# A minibinder against a Bacillus NUDIX hydrolase

Target, a NUDIX hydrolase from Bacillus: MKQNISVSVKAAVVKDDSVLLVEYVDHVGLHYNLPGGKVKNGESLREAVLRKVYKETCLKVEVVKMMFVVEYVPDKWNGEFGDQQKVQFQFLCKALPGSHPKIPNPPDENQTGVRWVKIDDIDKVFLLPRIGKKLKIALNEELTRSDALVDKW

Starting binder, 90 residues: MTMKEYFKEVIEVLKELRDSIPEEDKEDVNYLIAGKESGAKELKLFASFLNSIREENQEVADMVLDAMAENEELKEFVEELRKIMEEQAQ

The two are predicted to dock like this:
């Protein structure tokens, strides 16, 4: 099998003092991640954010900016999070007025819910991957950072 | 003791440690507690997070290990945990 690096997006959807997380239960127990997923051929990163956030949370959002990148290299983690090498672009998003999150029908694999979590409490939930510190910093510094994504040139 | 019983005791040790450390160090301890309260049962995964924390903040990781080692009921658990952490760090 030819090995490819998967490109994904993740969205920190912020409303008031909280961020939206997707809830999962599997062999590692109850854990959380940001909504998102793989980018399709012919799709921009921003388009993938809108699509995946809606698919996983039924929420319509505005993409504000790209914050940082998370990488997963299976061999560096002894395959603990699977055998697919990934590069994941993390975006700041805002919920559109009148749009409310809910668990999709059917739910994503192992998904048990969607949940608003206070940004100050991100370290108190089992977020996988372990990016809570970086995420909290990025969300608290949002007004002082430029958008890292150049998609018009 | 079963792994479930070990981790239940680990949670209590971590909560006591958290009360005695600076605020800026509590986030790493909070994460470990959240993982154990969420039902994560794999010792390898716990070891991996401790190693990751150790790379960023060795003092906090060492405090966690020392706090667990002071608990007589966790002595064998800590011995196995240290072994796995060393294997992963190679």
């Amino acid at each position: 099998m030819k090995q490819n690096i998967s490109v994904s997006v993740k969205a920190a959807v912020v409303k008031d003092d909280s961020v939206l997380l997707v809830e999962y239960v599997d062999h590692v127990g109850l854990h959380y991640n940001l909504p998102g997923g793989k980018v399709k051929n012919g799709e921009s990163l921003r388009e993938a954010v809108l699509r995946k956030v809606y698919k996983e949370t039924c929420l319509k959002v505005e993409v504000v900016k790209m914050m940082f990148v998370v990488e997963y290299v299976p061999d560096k983690w002894n395959g603990e999070f699977g055998d697919q090498q990934k590069v994941q672009f993390q975006f700041l998003c805002k919920a559109l007025p009148g749009s409310h999150p809910k668990i999709p029908n059917p739910p994503d694999e192992n998904q048990t819910g969607v949940r608003w979590v206070k940004i100050d409490d991100i370290d108190k939930v089992f977020l996988l991957p372990r990016i809570g510190k970086k995420l909290k910093i990025a969300l608290n510094e949002e007004l002082t950072r430029s958008d890292a994504l150049v998609d018009k040139w | 003791m079963t792994m479930k019983e070990y981790f239940k005791e680990v949670i209590e040790v971590l909560k006591e440690l958290r009360d005695s450390i600076p605020e800026e160090d509590k986030e790493d301890v909070n994460y470990l507690i959240a993982g154990k309260e969420s039902g994560a049962k794999e010792l390898k995964l716990f070891a991996s997070f401790l190693n990751s924390i150790r790379e960023e903040n060795q003092e906090v990781a060492d405090m966690v290990l020392d706090a667990m080692a002071e608990n007589e009921e966790l002595k064998e658990f800590v011995e196995e945990l240290r072994k796995i952490m060393e294997e992963q760090a190679q």

The site centered on a target loop bearing Val125, Phe126, Leu127, Leu128 and Arg130, flanked by helical Asp123, Lys133 and Lys136. It extended to the target's Val28 and Leu30 and to a patch formed by Trp77, Glu80 and Phe81. The binder approached mainly through its second and third helices.

All structures and binding effects described here were computed, and none was measured. Substitutions were always in the binder, and each step modified the incumbent, the best design up to that point.

## 1. Positions 27 and 31

Changing glutamate 27 to tryptophan and tyrosine 31 to tryptophan, both in helix 2, was predicted to be advantageous. Glu27 had formed a salt bridge with target Lys136 but lay near the like-charged Asp123. Trp27 shed both interactions and spread across target Ile122, Asp123, Gly132, Lys133 and Lys136. Trp31 kept the tyrosine's backbone hydrogen bonds to the target and its contact with Phe126 and Arg130, while packing against Leu128 instead of Leu127. Broader nonpolar contact may have helped, though neither substitution was tested alone. This variant became the incumbent.

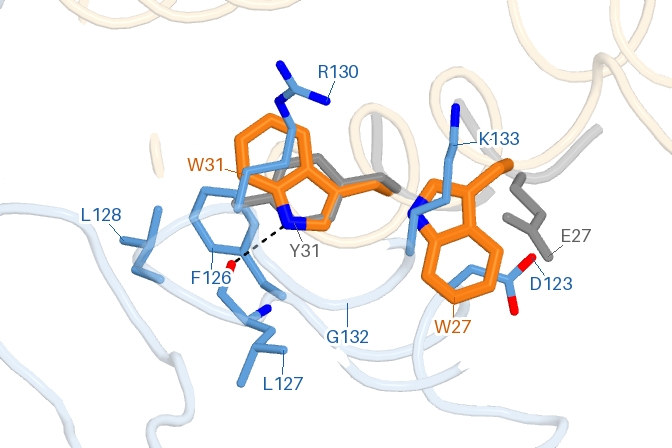
Tryptophans 27 and 31 near target Asp123, Phe126, Arg130 and Lys133, with old side chains gray, new ones orange and target residues blue. Here and below, any dashes link polar atoms that lie close in one sampled model; the text follows the consensus of the predictions, so the two can differ.

## 2. Positions 40 and 53

Alanine 40 to valine, with isoleucine 53 to leucine, was predicted to be damaging. Loop residue 40 exchanged target Val28 for Phe126, and in helix 3, Leu53 only grazed the target Arg130 against which isoleucine had rested. Both substitutions preserved nonpolar character, so shape was the likelier problem.

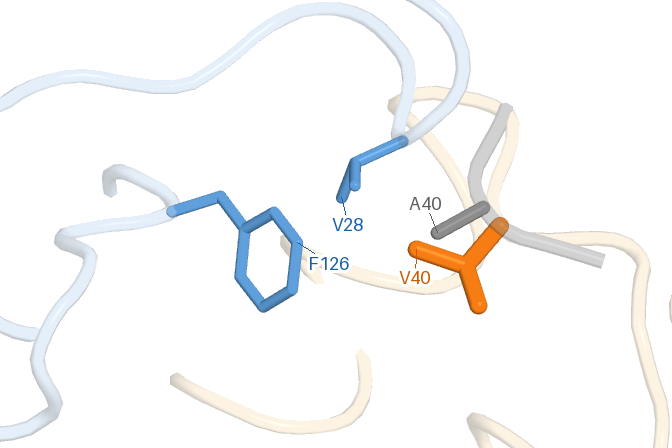
Alanine 40 to valine, with target Val28 and Phe126.

## 3. Positions 31 and 38

The substitution of tryptophan 31 to histidine, alongside serine 38 to glycine, was predicted to be damaging. His31 still met target Phe126 and Arg130 but lost Leu128 and the backbone hydrogen bond with Asp123. Gly38 retained only its backbone pairing with target Leu30. The smaller ring probably filled the space at 31 less well, although serine's lost contacts confounded the comparison.

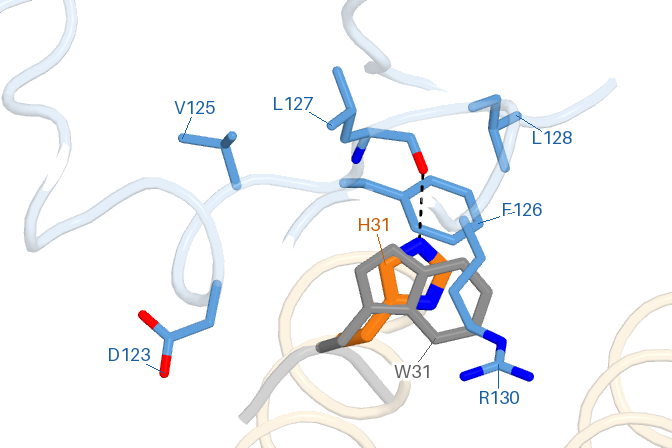
Tryptophan 31 to histidine, with target Asp123, Phe126, Leu128 and Arg130.

## 4. Positions 27, 31 and 56

Together, tryptophan 27 to asparagine, tryptophan 31 to alanine and glutamate 56 to aspartate were predicted to be severely damaging. No reliable binding arrangement emerged. Both indole rings were gone, and the acid that had paired with target Arg130 was shorter. Reducing residue 31 to a methyl group plausibly left the target's Phe126 and Leu128 poorly covered.

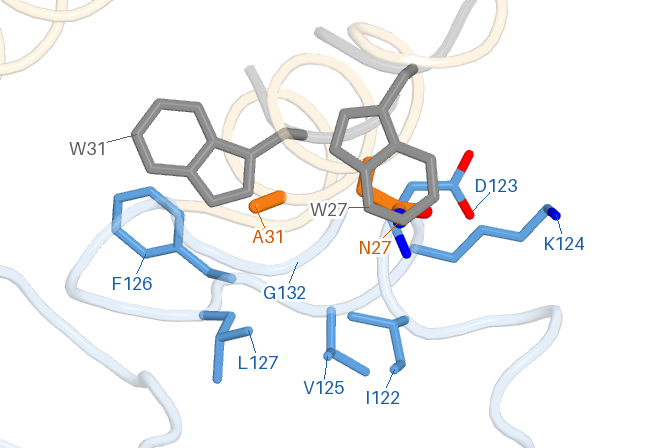
Asparagine 27 and alanine 31 overlaid on the incumbent's pose, near target Ile122, Asp123 and Phe126.

## 5. Positions 34 and 45

For alanine 34 to arginine and leucine 45 to serine, the predicted effect was strongly damaging. Arg34 kept alanine's contacts with target Val125 and Phe126 and added a hydrogen bond to the Lys124 backbone. Ser45, however, scarcely reached target Glu80, whereas leucine had lain against Val28, Glu80 and Phe81. The binder's Trp31 also lost its hold on Asp123 and Leu128. The new hydrogen bond apparently could not offset these losses.

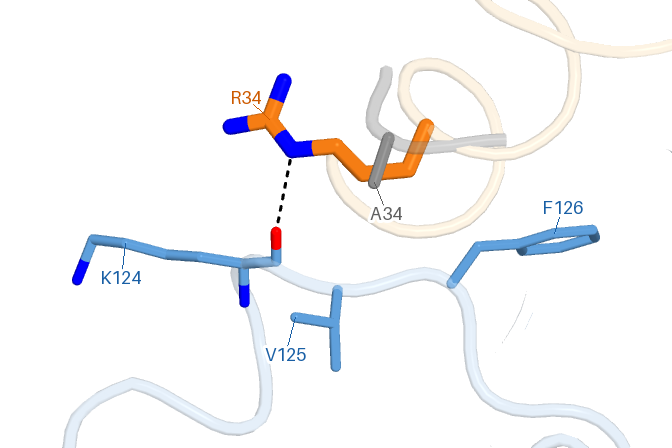
Alanine 34 to arginine, with target Lys124, Val125 and Phe126.

## 6. Positions 31, 39 and 40

Tryptophan 31 to glutamine, glycine 39 to alanine and alanine 40 to glutamate were jointly predicted to be very damaging. Gln31 hydrogen-bonded to the target backbone at Asp123 and Val125 but abandoned Phe126, Leu128 and Arg130. Both loop residues left target Val28, and the binder's Asp28 lost its salt bridge with Arg130. Polar bonds seemed a poor replacement for aromatic packing, though the altered loop may have contributed.

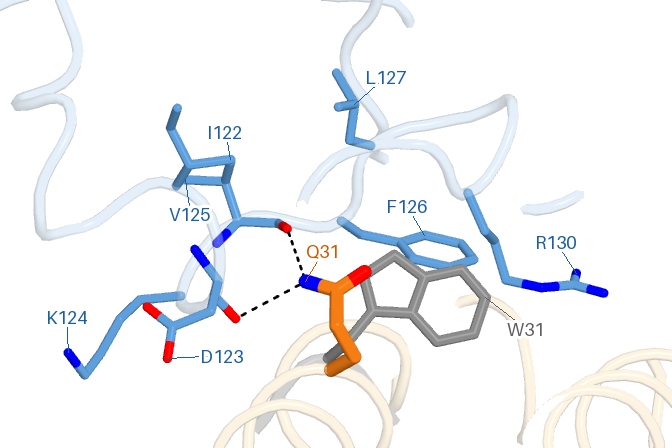
Tryptophan 31 to glutamine, with target Asp123, Val125, Phe126 and Arg130.

## 7. Positions 30, 40 and 52

A variant combining asparagine 30 to tyrosine, alanine 40 to leucine and serine 52 to aspartate was predicted to be severely damaging. Its placement on the target was uncertain. Previously, Asn30 had hydrogen-bonded to target Asp123, Ala40 had touched Val28, and Ser52 had sat against Trp77 while bonding to Arg130. Aspartate might seem a natural partner for arginine, but all three replacements were larger, and any could have crowded the interface.

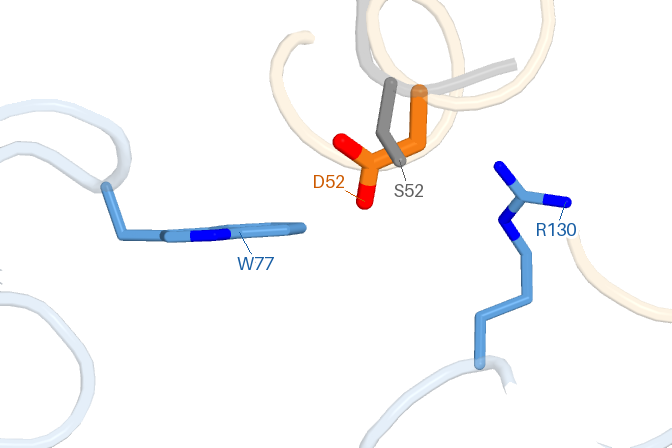
Serine 52 to aspartate overlaid on the incumbent's pose, with target Trp77 and Arg130.

## 8. Positions 42 and 44

Reversing two charges, glutamate 42 to arginine and lysine 44 to glutamate, was predicted to be highly damaging, and no dependable pose was found. Glu42 had been near the like-charged target Glu80, which Lys44 only brushed. Such marginal contacts did not explain so large an effect.

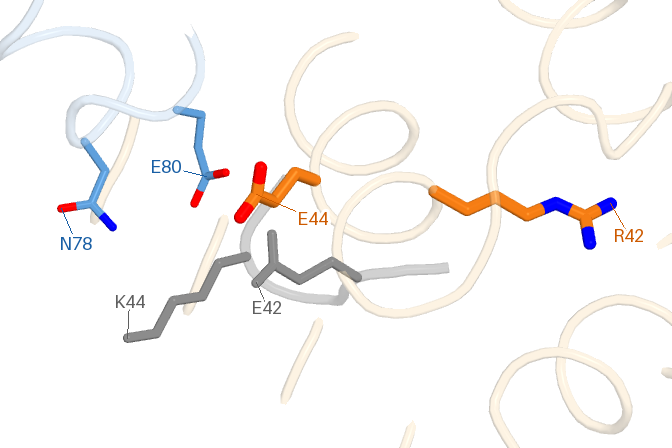
Arginine 42 and glutamate 44 overlaid on the incumbent's pose, with target Asn78 and Glu80.

## 9. Positions 42, 52 and 53

Glutamate 42 to glutamine, serine 52 to isoleucine and isoleucine 53 to leucine were also predicted to be severely damaging. The complex could not be modelled with confidence. Isoleucine lacked the hydroxyl that serine had offered target Arg130, and added bulk beside Trp77. Together with step 7, this suggested a need for a small polar residue at 52, although Leu53 had also appeared in the unfavorable step 2.

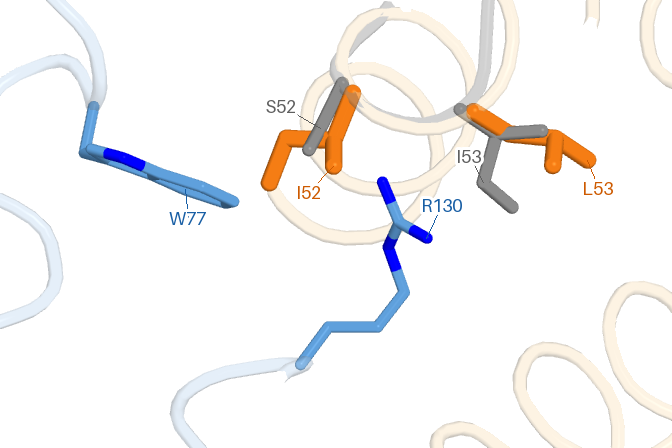
Isoleucine 52 and leucine 53 overlaid on the incumbent's pose, with target Trp77 and Arg130.

## 10. Positions 30 and 42

Pairing asparagine 30 to aspartate with glutamate 42 to asparagine was predicted to be damaging. Asn42 removed a negative charge near target Glu80, but Asp30 introduced one beside target Asp123, replacing a hydrogen bond with probable repulsion. The binder's Trp31 and Ser38 also lost their backbone pairings with Asp123 and Leu30, respectively.

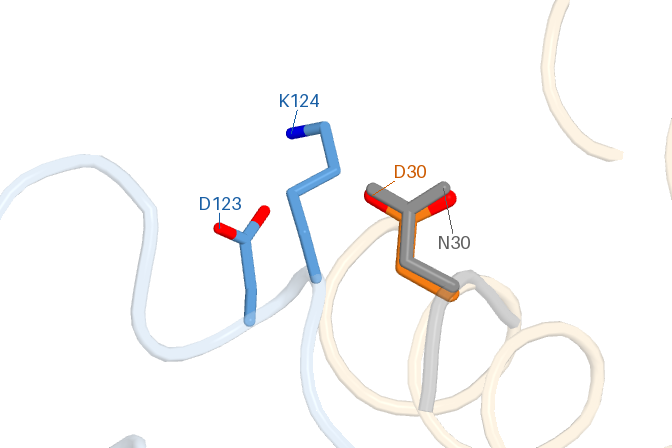
Asparagine 30 to aspartate, with target Asp123 and Lys124.

## 11. Positions 31 and 49

Returning tryptophan 31 to tyrosine while changing phenylalanine 49 to isoleucine was predicted to be severely damaging. No credible pose resulted. Phe49, in helix 3, had contacted target Trp77, Phe81, Phe126 and Leu128. Since the starting design had accommodated Tyr31, losing the flat ring at 49 was the more likely cause.

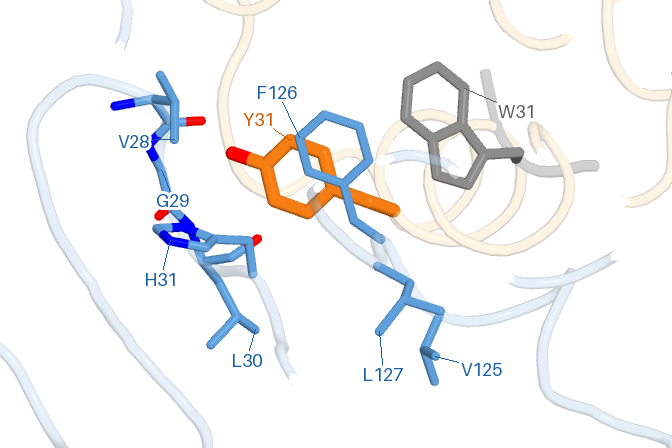
Tryptophan 31 to tyrosine overlaid on the incumbent's pose, near target Val125, Phe126 and Leu127.

## 12. Positions 31, 45 and 49

The aromatic set of tryptophan 31 to tyrosine, leucine 45 to phenylalanine and phenylalanine 49 to tryptophan was predicted to be strongly damaging. Trp49 retained only Phe126 among its target partners, Phe45 traded Phe81 for His27, and Tyr31 lacked the contacts with Leu128 and Asp123. The larger rings at 45 and 49 may have been too bulky to settle against target Phe81.

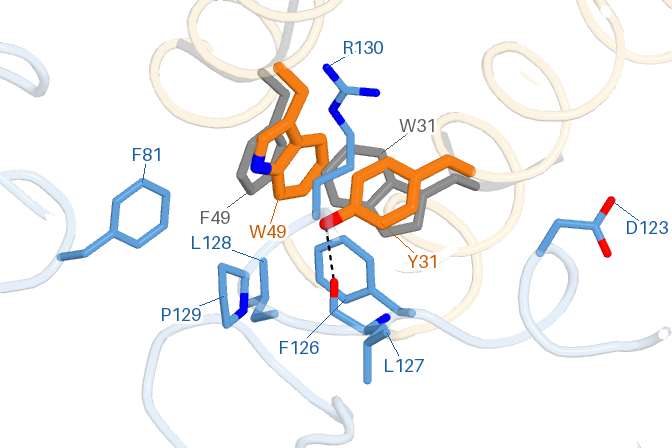
Tyrosine 31 and tryptophan 49, with target Phe81, Phe126, Leu128 and Arg130.

## 13. Positions 36 and 49

Lysine 36 to leucine, with phenylalanine 49 to tyrosine, was predicted to be advantageous. Residue 36 made no persistent target contact in either form. Tyr49 stayed against target Phe81 and Phe126 but relinquished Trp77 and Leu128. Elsewhere, the binder's Ala40 gained a backbone hydrogen bond with target Val28 and its Glu42 no longer lay near Glu80, while its Leu45 left Glu80 and Phe81. These mixed changes did not clearly explain the gain. Both substitutions were carried forward.

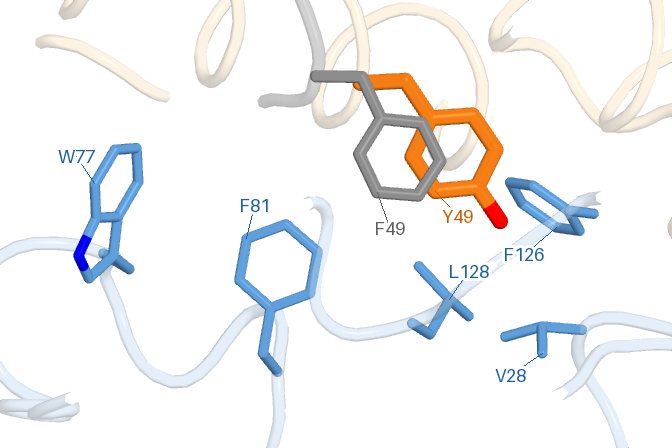
Phenylalanine 49 to tyrosine, with target Trp77, Phe81, Phe126 and Leu128.

## 14. Positions 27 and 68

Tryptophan 27 to serine and methionine 68 to leucine were predicted to be tolerated, with essentially no net change. Ser27 touched only Asp123 and Lys133 of the target, while residue 68 remained outside the interface. The broad footprint of Trp27 therefore seemed dispensable, hinting that step 1 owed more to Trp31 or to removing Glu27. The incumbent was retained.

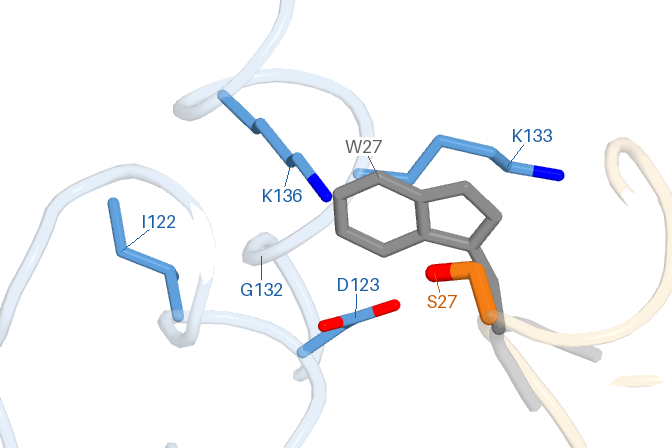
Tryptophan 27 to serine, with target Ile122, Asp123, Lys133 and Lys136.

## 15. Positions 38, 42 and 56

Serine 38 to glycine, glutamate 42 to aspartate and glutamate 56 to aspartate were together predicted to be advantageous. Gly38 gave up serine's other contacts but preserved the backbone pairing with target Leu30. Asp42 had no steady partner, and Asp56 maintained the salt bridge with Arg130. The binder's Asp28 gained a salt bridge with target Lys133, a possible source of the benefit, although its Ala40 lost Val28. All three substitutions entered the incumbent. The presence of Gly38 and Asp56 here pointed toward residue 31 as the trouble in steps 3 and 4.

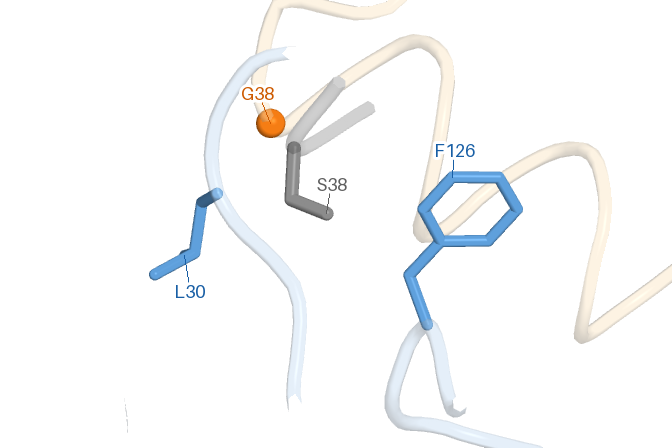
Serine 38 to glycine, with target Leu30 and Phe126.

## 16. Positions 28, 45 and 48

Aspartate 28 to asparagine, leucine 45 to histidine and serine 48 to threonine were predicted to be damaging. His45 added a hydrogen bond to target Glu80, and Thr48 reached Trp77. Asn28, however, replaced salt bridges to target Arg130 and Lys133 with a hydrogen bond to Arg130 alone. The lost charge pairing may have outweighed the additions.

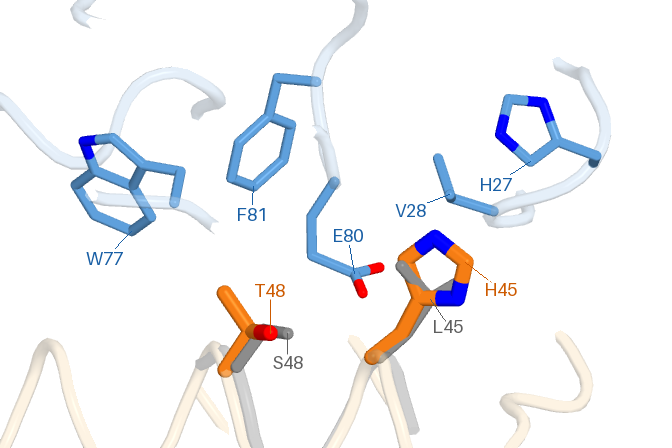
Threonine 48 and histidine 45, with target Val28, Trp77, Glu80 and Phe81.

## The resulting design

The best design came from step 15 and carried Trp27, Trp31, Leu36, Gly38, Asp42, Tyr49 and Asp56. It was predicted to be far better than the start, with a confidently modelled interface.

Final binder: MTMKEYFKEVIEVLKELRDSIPEEDKWDVNWLIAGLEGGAKDLKLFASYLNSIREDNQEVADMVLDAMAENEELKEFVEELRKIMEEQAQ

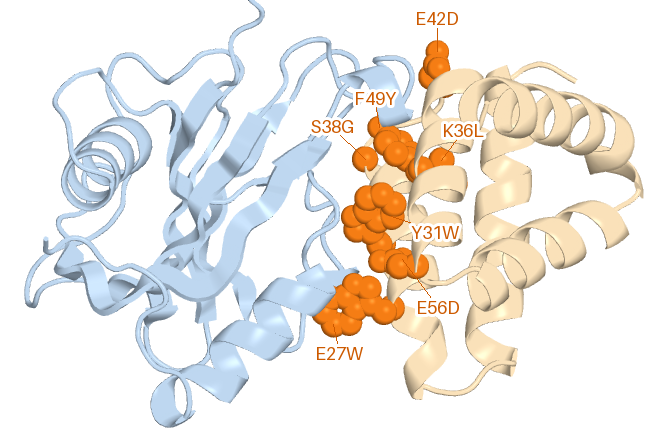
The final complex, with the target pale blue, the binder pale orange and the side chains that differ from the start as orange spheres.

## What the predictions favor

With the caution that substitutions were always tested in groups, the predictions favored two aromatic binder residues around target Phe126. Position 31 did best as tryptophan, which also reached Leu128 and Arg130. Position 49 suited tyrosine or phenylalanine against Phe81. Designs with smaller residues at 31, or isoleucine or tryptophan at 49, fared worse.

The preferred polar arrangement placed binder acids at 28 and 56 beside target Arg130, with Asp28 also reaching Lys133. A small hydroxyl-bearing serine at 52 bonded to the same arginine, and neutral asparagine at 30 faced target Asp123. Around these, the models favored alanine at binder positions 34 and 40, leucine at 45 and isoleucine at 53. Position 27 accepted tryptophan or serine, and position 38 appeared to need only its backbone bond with target Leu30.

The features to avoid, by these predictions, were negative charge beside target Asp123, added bulk at binder positions 40 and 52, combined charge reversal at 42 and 44, and new hydrogen bonds obtained at the expense of nonpolar packing or salt bridges.